# An antibody Fv against a bAvd-like protein

The target was a bAvd-like domain-containing protein, of which the sequence below may represent a single domain. Its site was a helical surface formed mostly by the N-terminal part of the chain.

Target sequence: MEPIEEATKCYDQMLIVERYERVISYLYPIAQSIPSKHGVAREMFLKCLLGQVELFIVAGKSNQVSKLYAAHAGLAMLRFWLRFLAGIQKPHAMTPHQVETAQVLIAEVGRILGSWIGRVNRKGQAGK

Starting heavy and light variable domains: VH: EVQLVESGGGLIQPGGSLRLSCAASGLPIFINYMHWVRQAPGKGLEWVSVLYILGRIYYADSVKGRFTISRNNSKNTLYLQMNSLRAEDTAIYYCARISIDESSSWGQGTLVTVSS VL: DIQMTQSPSSVSASVGDRVTITCRASQGISIFLAWYQQKPGKAPQLLIYAADKLQSGVPPRFSGSGSGTDFTLTITSLQPEDFASYYCQQQASRARLTFGGGTKVEIK

Structure prediction before any mutation:
Amino acid sequence: MEPIEEATKCYDQMLIVERYERVISYLYPIAQSIPSKHGVAREMFLKCLLGQVELFIVAGKSNQVSKLYAAHAGLAMLRFWLRFLAGIQKPHAMTPHQVETAQVLIAEVGRILGSWIGRVNRKGQAGK
Amino acid sequence: EVQLVESGGGLIQPGGSLRLSCAASGLPIFINYMHWVRQAPGKGLEWVSVLYILGRIYYADSVKGRFTISRNNSKNTLYLQMNSLRAEDTAIYYCARISIDESSSWGQGTLVTVSS
Amino acid sequence: DIQMTQSPSSVSASVGDRVTITCRASQGISIFLAWYQQKPGKAPQLLIYAADKLQSGVPPRFSGSGSGTDFTLTITSLQPEDFASYYCQQQASRARLTFGGGTKVEIK
């Protein structure tokens, strides 16, 4: 009989990846259009954007709550890059509307992650 | 509130073409997995196609090569272009956003009848 | 594609009866299975997602169970509004979703 705990982790991982794919679908084409003048920032942002998926998968395959907090830090870094890119001009990297839309999508992912962290902590076996 | 409204169904002869539309409100289609699902009269549900992330597209084998899924993001509308229609394509066609949680949404369907 | 084998294809039952519907997947799908209810002339309505989680507003007489390849939908005390068709759907592929053949629950 498979443990309920294992099935719950599989669901949380799949759900958060599904929601994060919305973030990728929105931001990846925008990032590909960032002018070559800003190529270093574009590359750093793309690595952060796409690398977040690994953080979620590792968190789902691990019994360690520290991996969930690493995933949370990754989202914070992604939000930093959005603010940074919003400030770039001549030429523009992202519009204020694009940043606002992205922040809404990221907030939903963050809410799912927070709920996941809460469940792991409540079970008293949250990777200690 | 999410609403999906299909249109463009009707009566068509075998070999003909028809384009279905699905107008969405309350969700942006370009960031969701958008599907077409059909149901022949008196039969079960059959998955037809999906517009997946980053523009990747998948079709059921029964429609591959004849049907084309697409979208217009500015109109927030999903399309299904159906060519070389056959009698077995007669069905109600549903547009759906399908997720692994409770946020799935379905339209009311549009009837396509393929007969002489 | 992942094939979904649903049984029975129909069942005749009375109000108050226990009804059990099964689905078998051609390969492992973990818990990524949904159950839909469809009444005549209407679009399908989600009942259960992730094998055993009830959609908001679904009465507790509905329950789902299973993982891997074998899944069950149970109605513990059939009500008049439950006479409908029921479909399972695998969601493990997330792109190429497939349905079971359906089960029509009819009044005896």

The site ran from a largely nonpolar patch (Ala7, Cys10, Tyr11, Met14 and Leu15) through a charged middle (Glu18, Arg19, Glu21 and Arg22) to Ile24, Ser25, Tyr26 and nearby Leu105. Antibody residues are marked heavy or light and numbered sequentially along each chain, and all other residues belong to the target. Every structure and binding effect described here was computed, and none was measured. Each trial was made on the working design, the best one up to that point, and compared with it.

## CDR-H2 and the patch around Tyr11

Trial 1 combined heavy Ile53Pro with light Ala92Ser and came out about level in the prediction. Heavy Ile53 had rested against Glu21, whereas the proline only grazed Ser25. Light position 92 had no steady contact with the target as either alanine or serine. Elsewhere, heavy Ile31 picked up Ser25 and heavy Leu54 let go of Tyr28. These small shifts may have offset one another, and the starting sequence remained the working design.

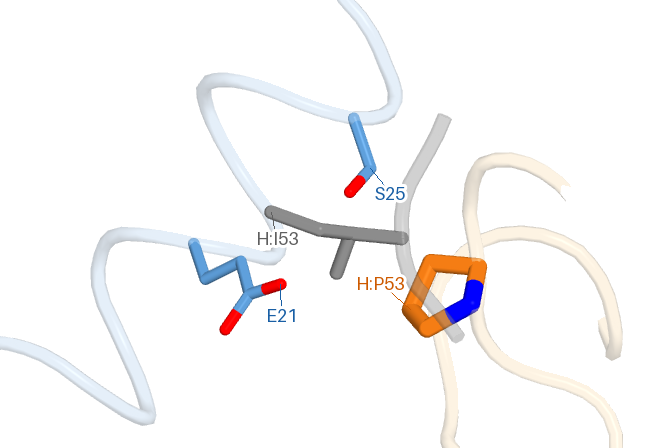
Heavy Ile53Pro beside Glu21 and Ser25, with the old side chain in gray, the new one in orange and target residues in blue. Only one of the repeated predictions is pictured each time, with dashes for its possible hydrogen bonds; only those that persist from model to model count as bonds in the text.

With heavy Ile100Leu and light Phe32Asn in trial 2, the modelled interface improved. Heavy Ile100 had packed on Tyr11, Met14 and Leu15 and made a backbone hydrogen bond to Glu18. The leucine made its backbone bond to Tyr11 instead and packed on Met14, Leu15 and Glu18. Light Phe32 had covered Cys10, Tyr11 and Met14, while the smaller asparagine touched only Met14.

Heavy Asp101 also lost an unfavorable approach to the like-charged Glu18, and heavy Ile31 gained Ser25. In exchange, heavy Ser103 lost its hydrogen bond to Arg19 and light Lys53 left Tyr11. Reseating CDR-H3 with less repulsion may have been the benefit, but neither replacement was tested alone. Both entered the working design.

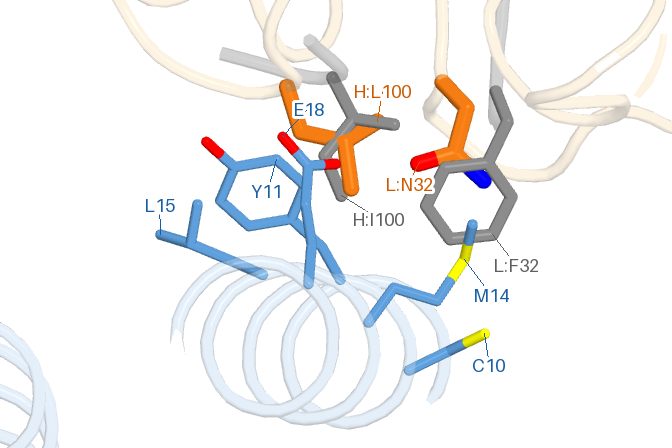
Heavy Ile100Leu and light Phe32Asn with Cys10, Tyr11, Met14, Leu15 and Glu18.

In trial 3, heavy Ile98Met and light Ile31Tyr came out behind in the prediction. Heavy position 98 only brushed Glu18, before and after. Light Ile31 had lain against both Ala7 and Tyr11, and the tyrosine held only Ala7. At the other end of the site, heavy Phe30 and Ile31 gained backbone hydrogen bonds to Ser25 and Arg22 respectively, while heavy Ile31 lost its packing on Ser25 and Leu105. A long aromatic side chain may fit poorly beside Tyr11, although the methionine could have contributed. The pair was dropped.

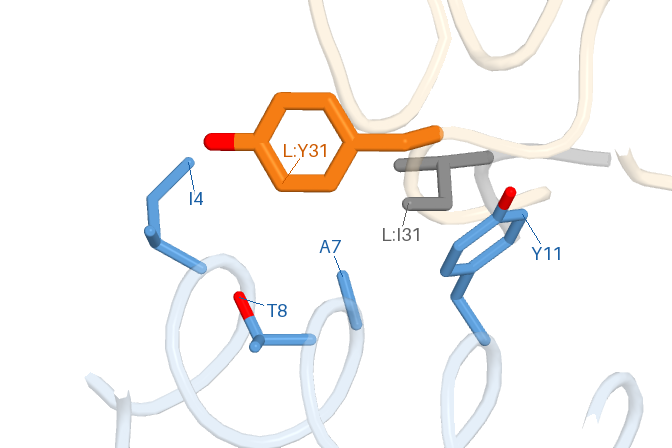
Light Ile31Tyr near Ile4, Ala7, Thr8 and Tyr11.

## The charged middle of the site

Heavy Ser99Arg, the sole replacement in trial 4, was predicted to destabilize the complex greatly. The serine had formed a hydrogen bond with Arg19. The variant had no reliable pose, so the arginine's contacts could not be read. A long, positive side chain would probably be both crowded and repelled near Arg19 and Arg22, even with Glu18 close by. The serine was kept.

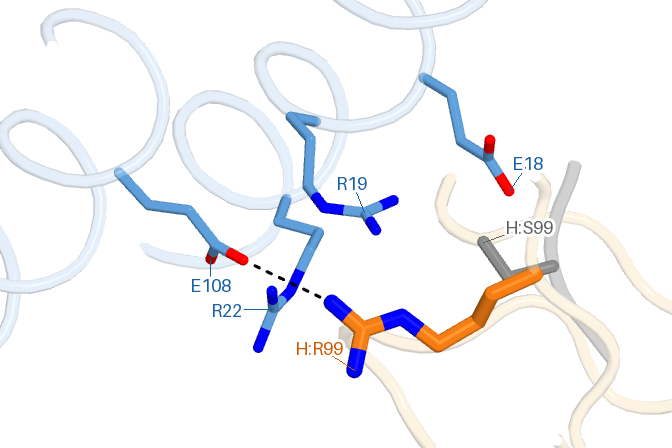
Heavy Ser99Arg among Glu18, Arg19, Arg22 and Glu108.

Trial 5 paired heavy Ile31Trp with light Arg94Ile, and the modelled interface deteriorated sharply. Heavy Ile31 had nestled among Arg22, Ser25, Tyr26 and Leu105. Light Arg94 had packed on Met14 and formed salt bridges with Glu18 and Glu21. The variant could not be placed with confidence. Tryptophan may have been too large for its niche, and isoleucine could not replace the charge pairing, so either change might explain the result. Neither was retained.

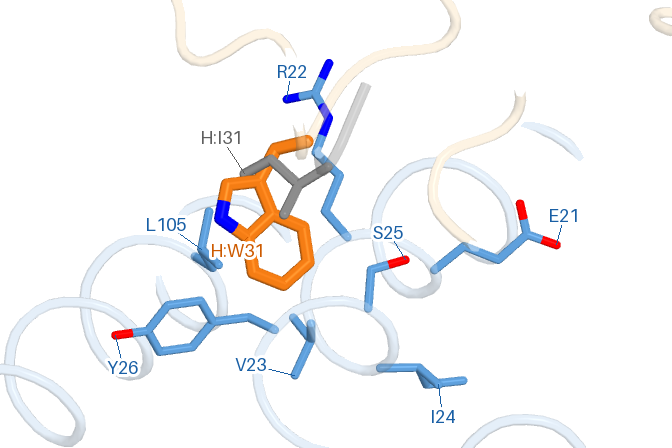
Heavy Ile31Trp laid onto the working design's pose, with the stretch from Glu21 to Tyr26 and with Leu105.

Trial 6 tested heavy Asp101Phe, which came out far behind in the prediction. The aspartate had touched Leu15 and formed a salt bridge with Arg19. Phenylalanine might seem a good partner for Leu15, but the variant yielded no dependable pose. Removing the counter-charge to Arg19 probably cost more than a nonpolar ring could return, and the aspartate stayed.

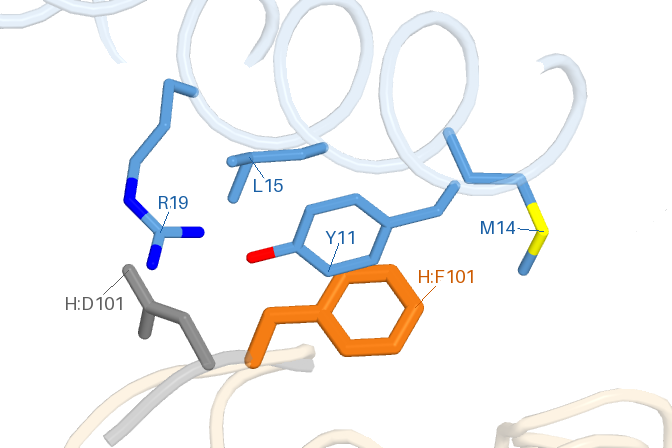
Heavy Asp101Phe with Tyr11, Met14, Leu15 and Arg19.

The heavy Asn32Asp/Asp101Val pair of trial 7 was predicted to destabilize the complex severely. Heavy Asn32 had been hydrogen-bonded to Arg22, which an aspartate could in principle also engage, while valine removed the acid that paired with Arg19. The pose was again too uncertain to give new contacts. With a small nonpolar residue at heavy 101 faring like a large one, the lost charge was the likeliest common cause, though the effect of heavy Asp32 could not be separated. The working design was unchanged.

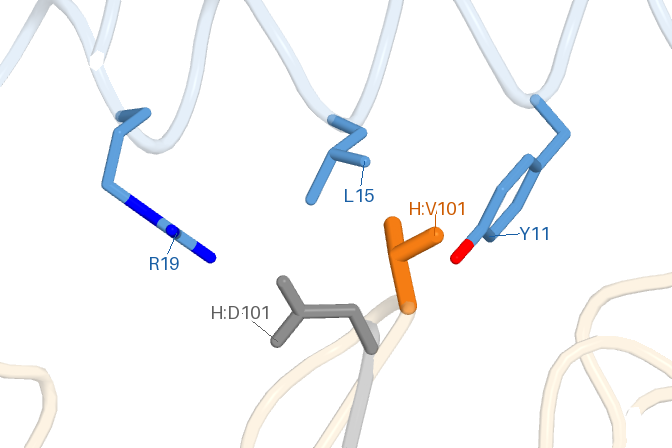
Heavy Asp101Val laid onto the working design's pose, near Tyr11, Leu15 and Arg19.

## The two ends of the site

In trial 8, heavy Phe30Tyr and light Asn32Arg made the modelled interface deteriorate. Heavy Tyr30 packed on Tyr26 as the phenylalanine had, but light Arg32 barely reached Met14, against which the asparagine had rested. Heavy Leu100 lost its backbone bond to Tyr11 and its packing on Leu15. Light Ile31 lost Ala7, although light Lys53 regained Tyr11. The losses clustered around the nonpolar patch, suggesting that the long, charged arginine had disturbed it, but the pairing left this unproven. Both replacements were set aside.

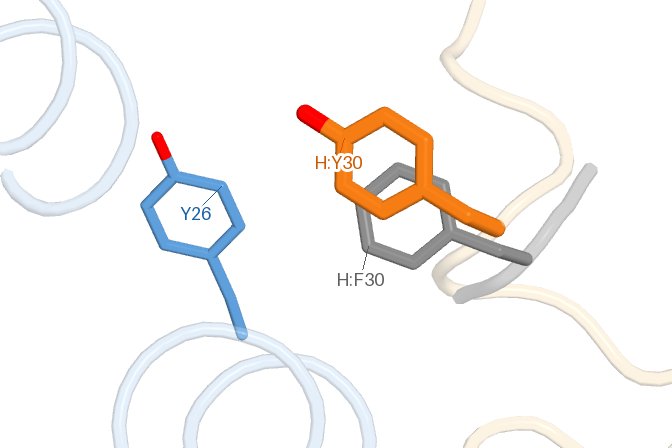
Heavy Phe30Tyr next to Tyr26.

Trial 9 changed the same positions to heavy Phe30Asn and light Asn32Gly, and came out far behind in the prediction. The original side chains had packed on Tyr26 and Met14 respectively, and no trustworthy pose emerged without them. Asparagine offers little of a ring's nonpolar surface and glycine has no side chain, so both ends of the interface may have loosened together. Neither was carried forward.

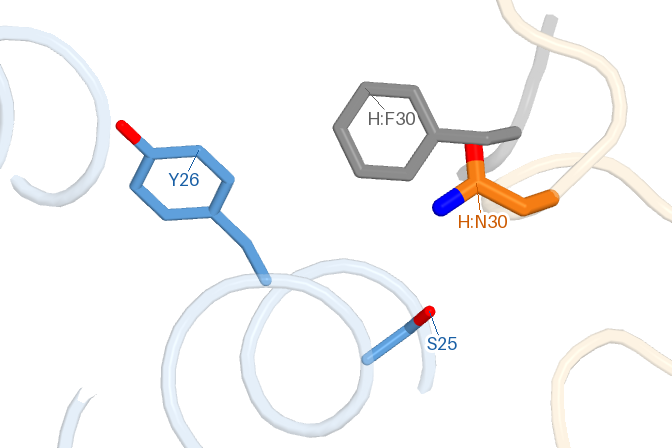
Heavy Phe30Asn with Ser25 and Tyr26.

For heavy Ser99Asp with light Ile31Val, in trial 10, the modelled interface deteriorated. The aspartate traded the serine's hydrogen bond to Arg19 for a salt bridge with Arg22, but it also sat close to the like-charged Glu18. The shorter valine kept Tyr11 and lost Ala7. Either could have been responsible, and both were discarded. Together with trial 4, this suggested that heavy 99 faced such a mixture of charges that either sign would meet some repulsion.

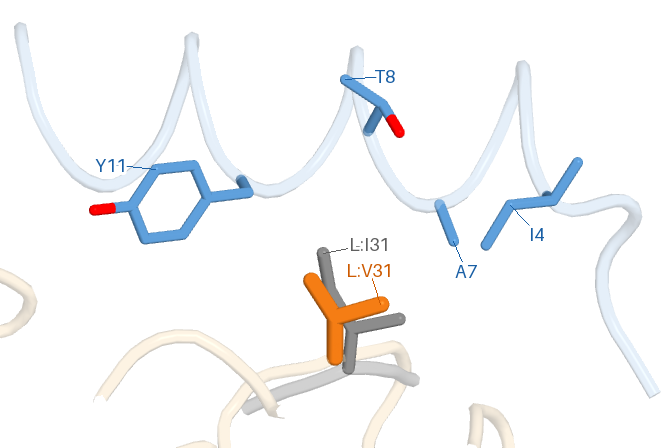
Light Ile31Val near Ile4, Ala7, Thr8 and Tyr11.

Light Ile31Trp, alone in trial 11, was predicted to destabilize the complex strongly. Where isoleucine had spanned Ala7 and Tyr11, tryptophan made no steady contact with the target. Tyrosine and valine had each kept only part of that packing, so the spot appeared to suit an aliphatic side chain of about isoleucine's size. The isoleucine was retained.

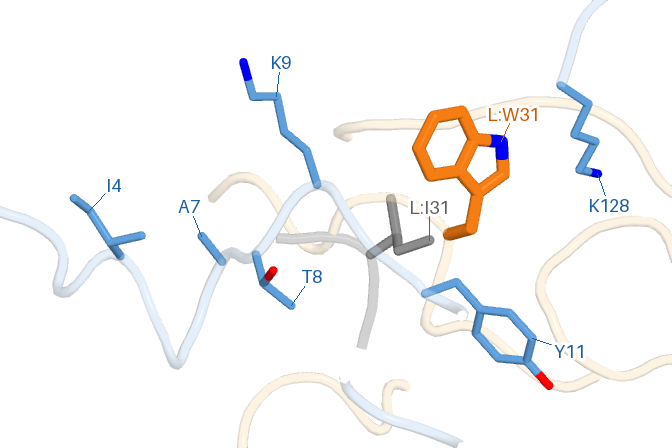
Light Ile31Trp with Ile4, Ala7, Thr8, Lys9, Tyr11 and Lys128.

## CDR-H1 along Arg22, Ser25 and Tyr26

Trial 12 made the replacement heavy Ile31Leu and came out far ahead in the prediction. Isoleucine had packed on Arg22, Ser25, Tyr26 and Leu105. Leucine packed only on Arg22, but also formed a backbone hydrogen bond to it. Its neighbors gained too: heavy Phe30 made a backbone bond to Ser25, heavy Ile53 reached Arg22 and heavy Leu54 reached Glu21. Light Asn32 lost Met14.

Leucine has the same size as isoleucine but branches farther from the backbone, which may have let the loop settle against the helix in a way that bulky tryptophan could not. Similar backbone bonds had appeared in trial 3 without a net benefit, so they were probably not the whole explanation. Heavy Leu31 joined the working design.

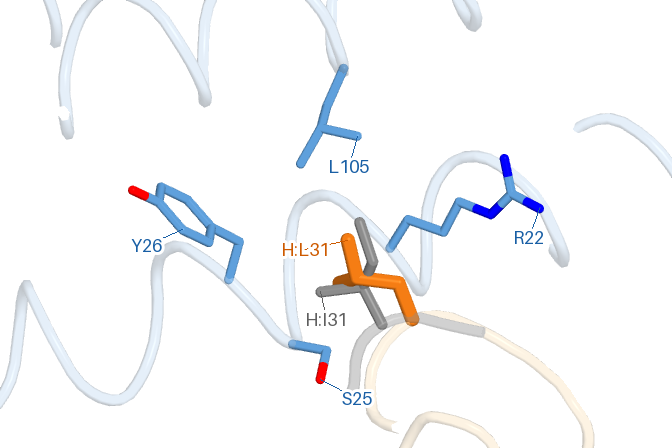
Heavy Ile31Leu with Arg22, Ser25, Tyr26 and Leu105.

Heavy Asn32Tyr, in trial 13, left the modelled interface essentially unchanged. The asparagine's hydrogen bond to Arg22 gave way to packing by the tyrosine on the same residue, and heavy Leu100 gained packing on Tyr11. Arginine can accept either a polar partner or an aromatic ring, and here the two seemed about equivalent. The working design kept asparagine.

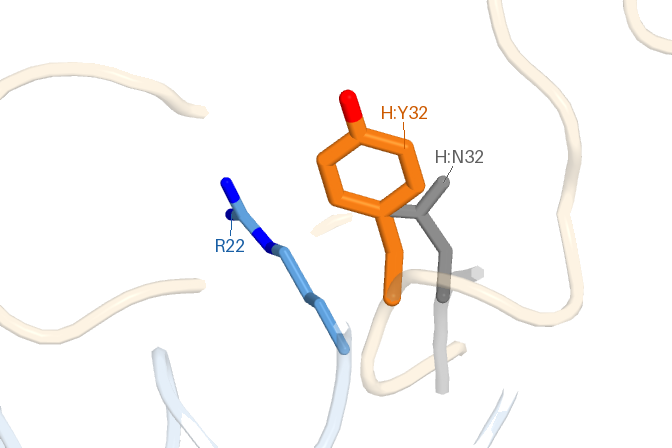
Heavy Asn32Tyr beside Arg22.

In trial 14, the heavy Phe30Met/Arg97Tyr pair was predicted to destabilize the complex. Methionine preserved the backbone bond to Ser25 but lost the ring's packing on Ser25 and Tyr26. Heavy Tyr97 replaced a like-charge approach to Arg22 with a hydrogen bond, which looked favorable on its own. The lost packing may have outweighed that gain, or heavy Arg97 may have had a role in shaping its loop. The pair was not adopted.

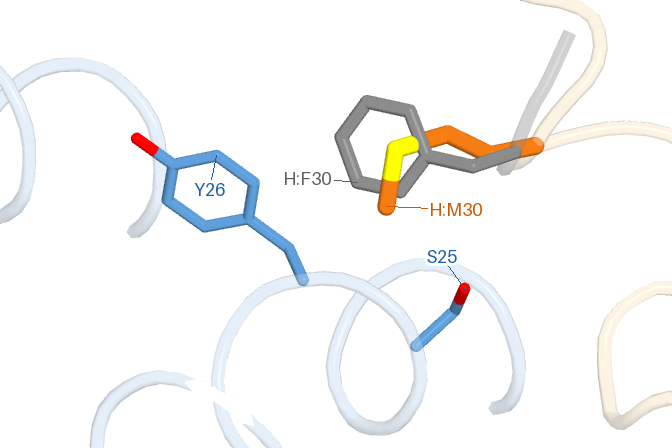
Heavy Phe30Met with Ser25 and Tyr26.

## The interface as a whole

The best design was that of trial 12, carrying heavy Ile31Leu/Ile100Leu and light Phe32Asn. It came out far ahead of the starting design in the prediction, and its interface was modelled with confidence.

Final sequences: VH: EVQLVESGGGLIQPGGSLRLSCAASGLPIFLNYMHWVRQAPGKGLEWVSVLYILGRIYYADSVKGRFTISRNNSKNTLYLQMNSLRAEDTAIYYCARISLDESSSWGQGTLVTVSS VL: DIQMTQSPSSVSASVGDRVTITCRASQGISINLAWYQQKPGKAPQLLIYAADKLQSGVPPRFSGSGSGTDFTLTITSLQPEDFASYYCQQQASRARLTFGGGTKVEIK

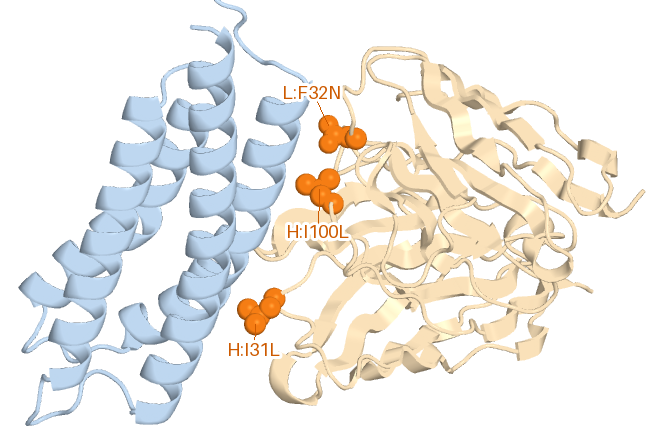
The whole final complex, with the target in pale blue, the antibody in pale orange and the side chains that differ from the start as orange spheres.

The predictions favored medium-sized aliphatic side chains on the nonpolar patch: isoleucine at light 31 against Tyr11, and leucine at heavy 100 against Met14 and Leu15, the latter introduced together with asparagine at light 32. In the charged middle they favored aspartate at heavy 101 opposite Arg19 and a small, neutral serine at heavy 99. Light Arg94 paired with Glu18 and heavy Tyr33 bonded to Glu21, although neither was varied alone. At the far end, the clearest gain came from leucine at heavy 31 against Arg22, supported by phenylalanine at heavy 30 on Ser25 and Tyr26. Heavy 32 accepted asparagine or tyrosine.

The predictions argued against large aromatics at light 31, arginine at heavy 99 and loss of the acid at heavy 101. On weaker evidence from paired replacements, they also disfavored tryptophan at heavy 31, aspartate at heavy 99, arginine or glycine at light 32, and removal of the ring at heavy 30 or the charge at light 94.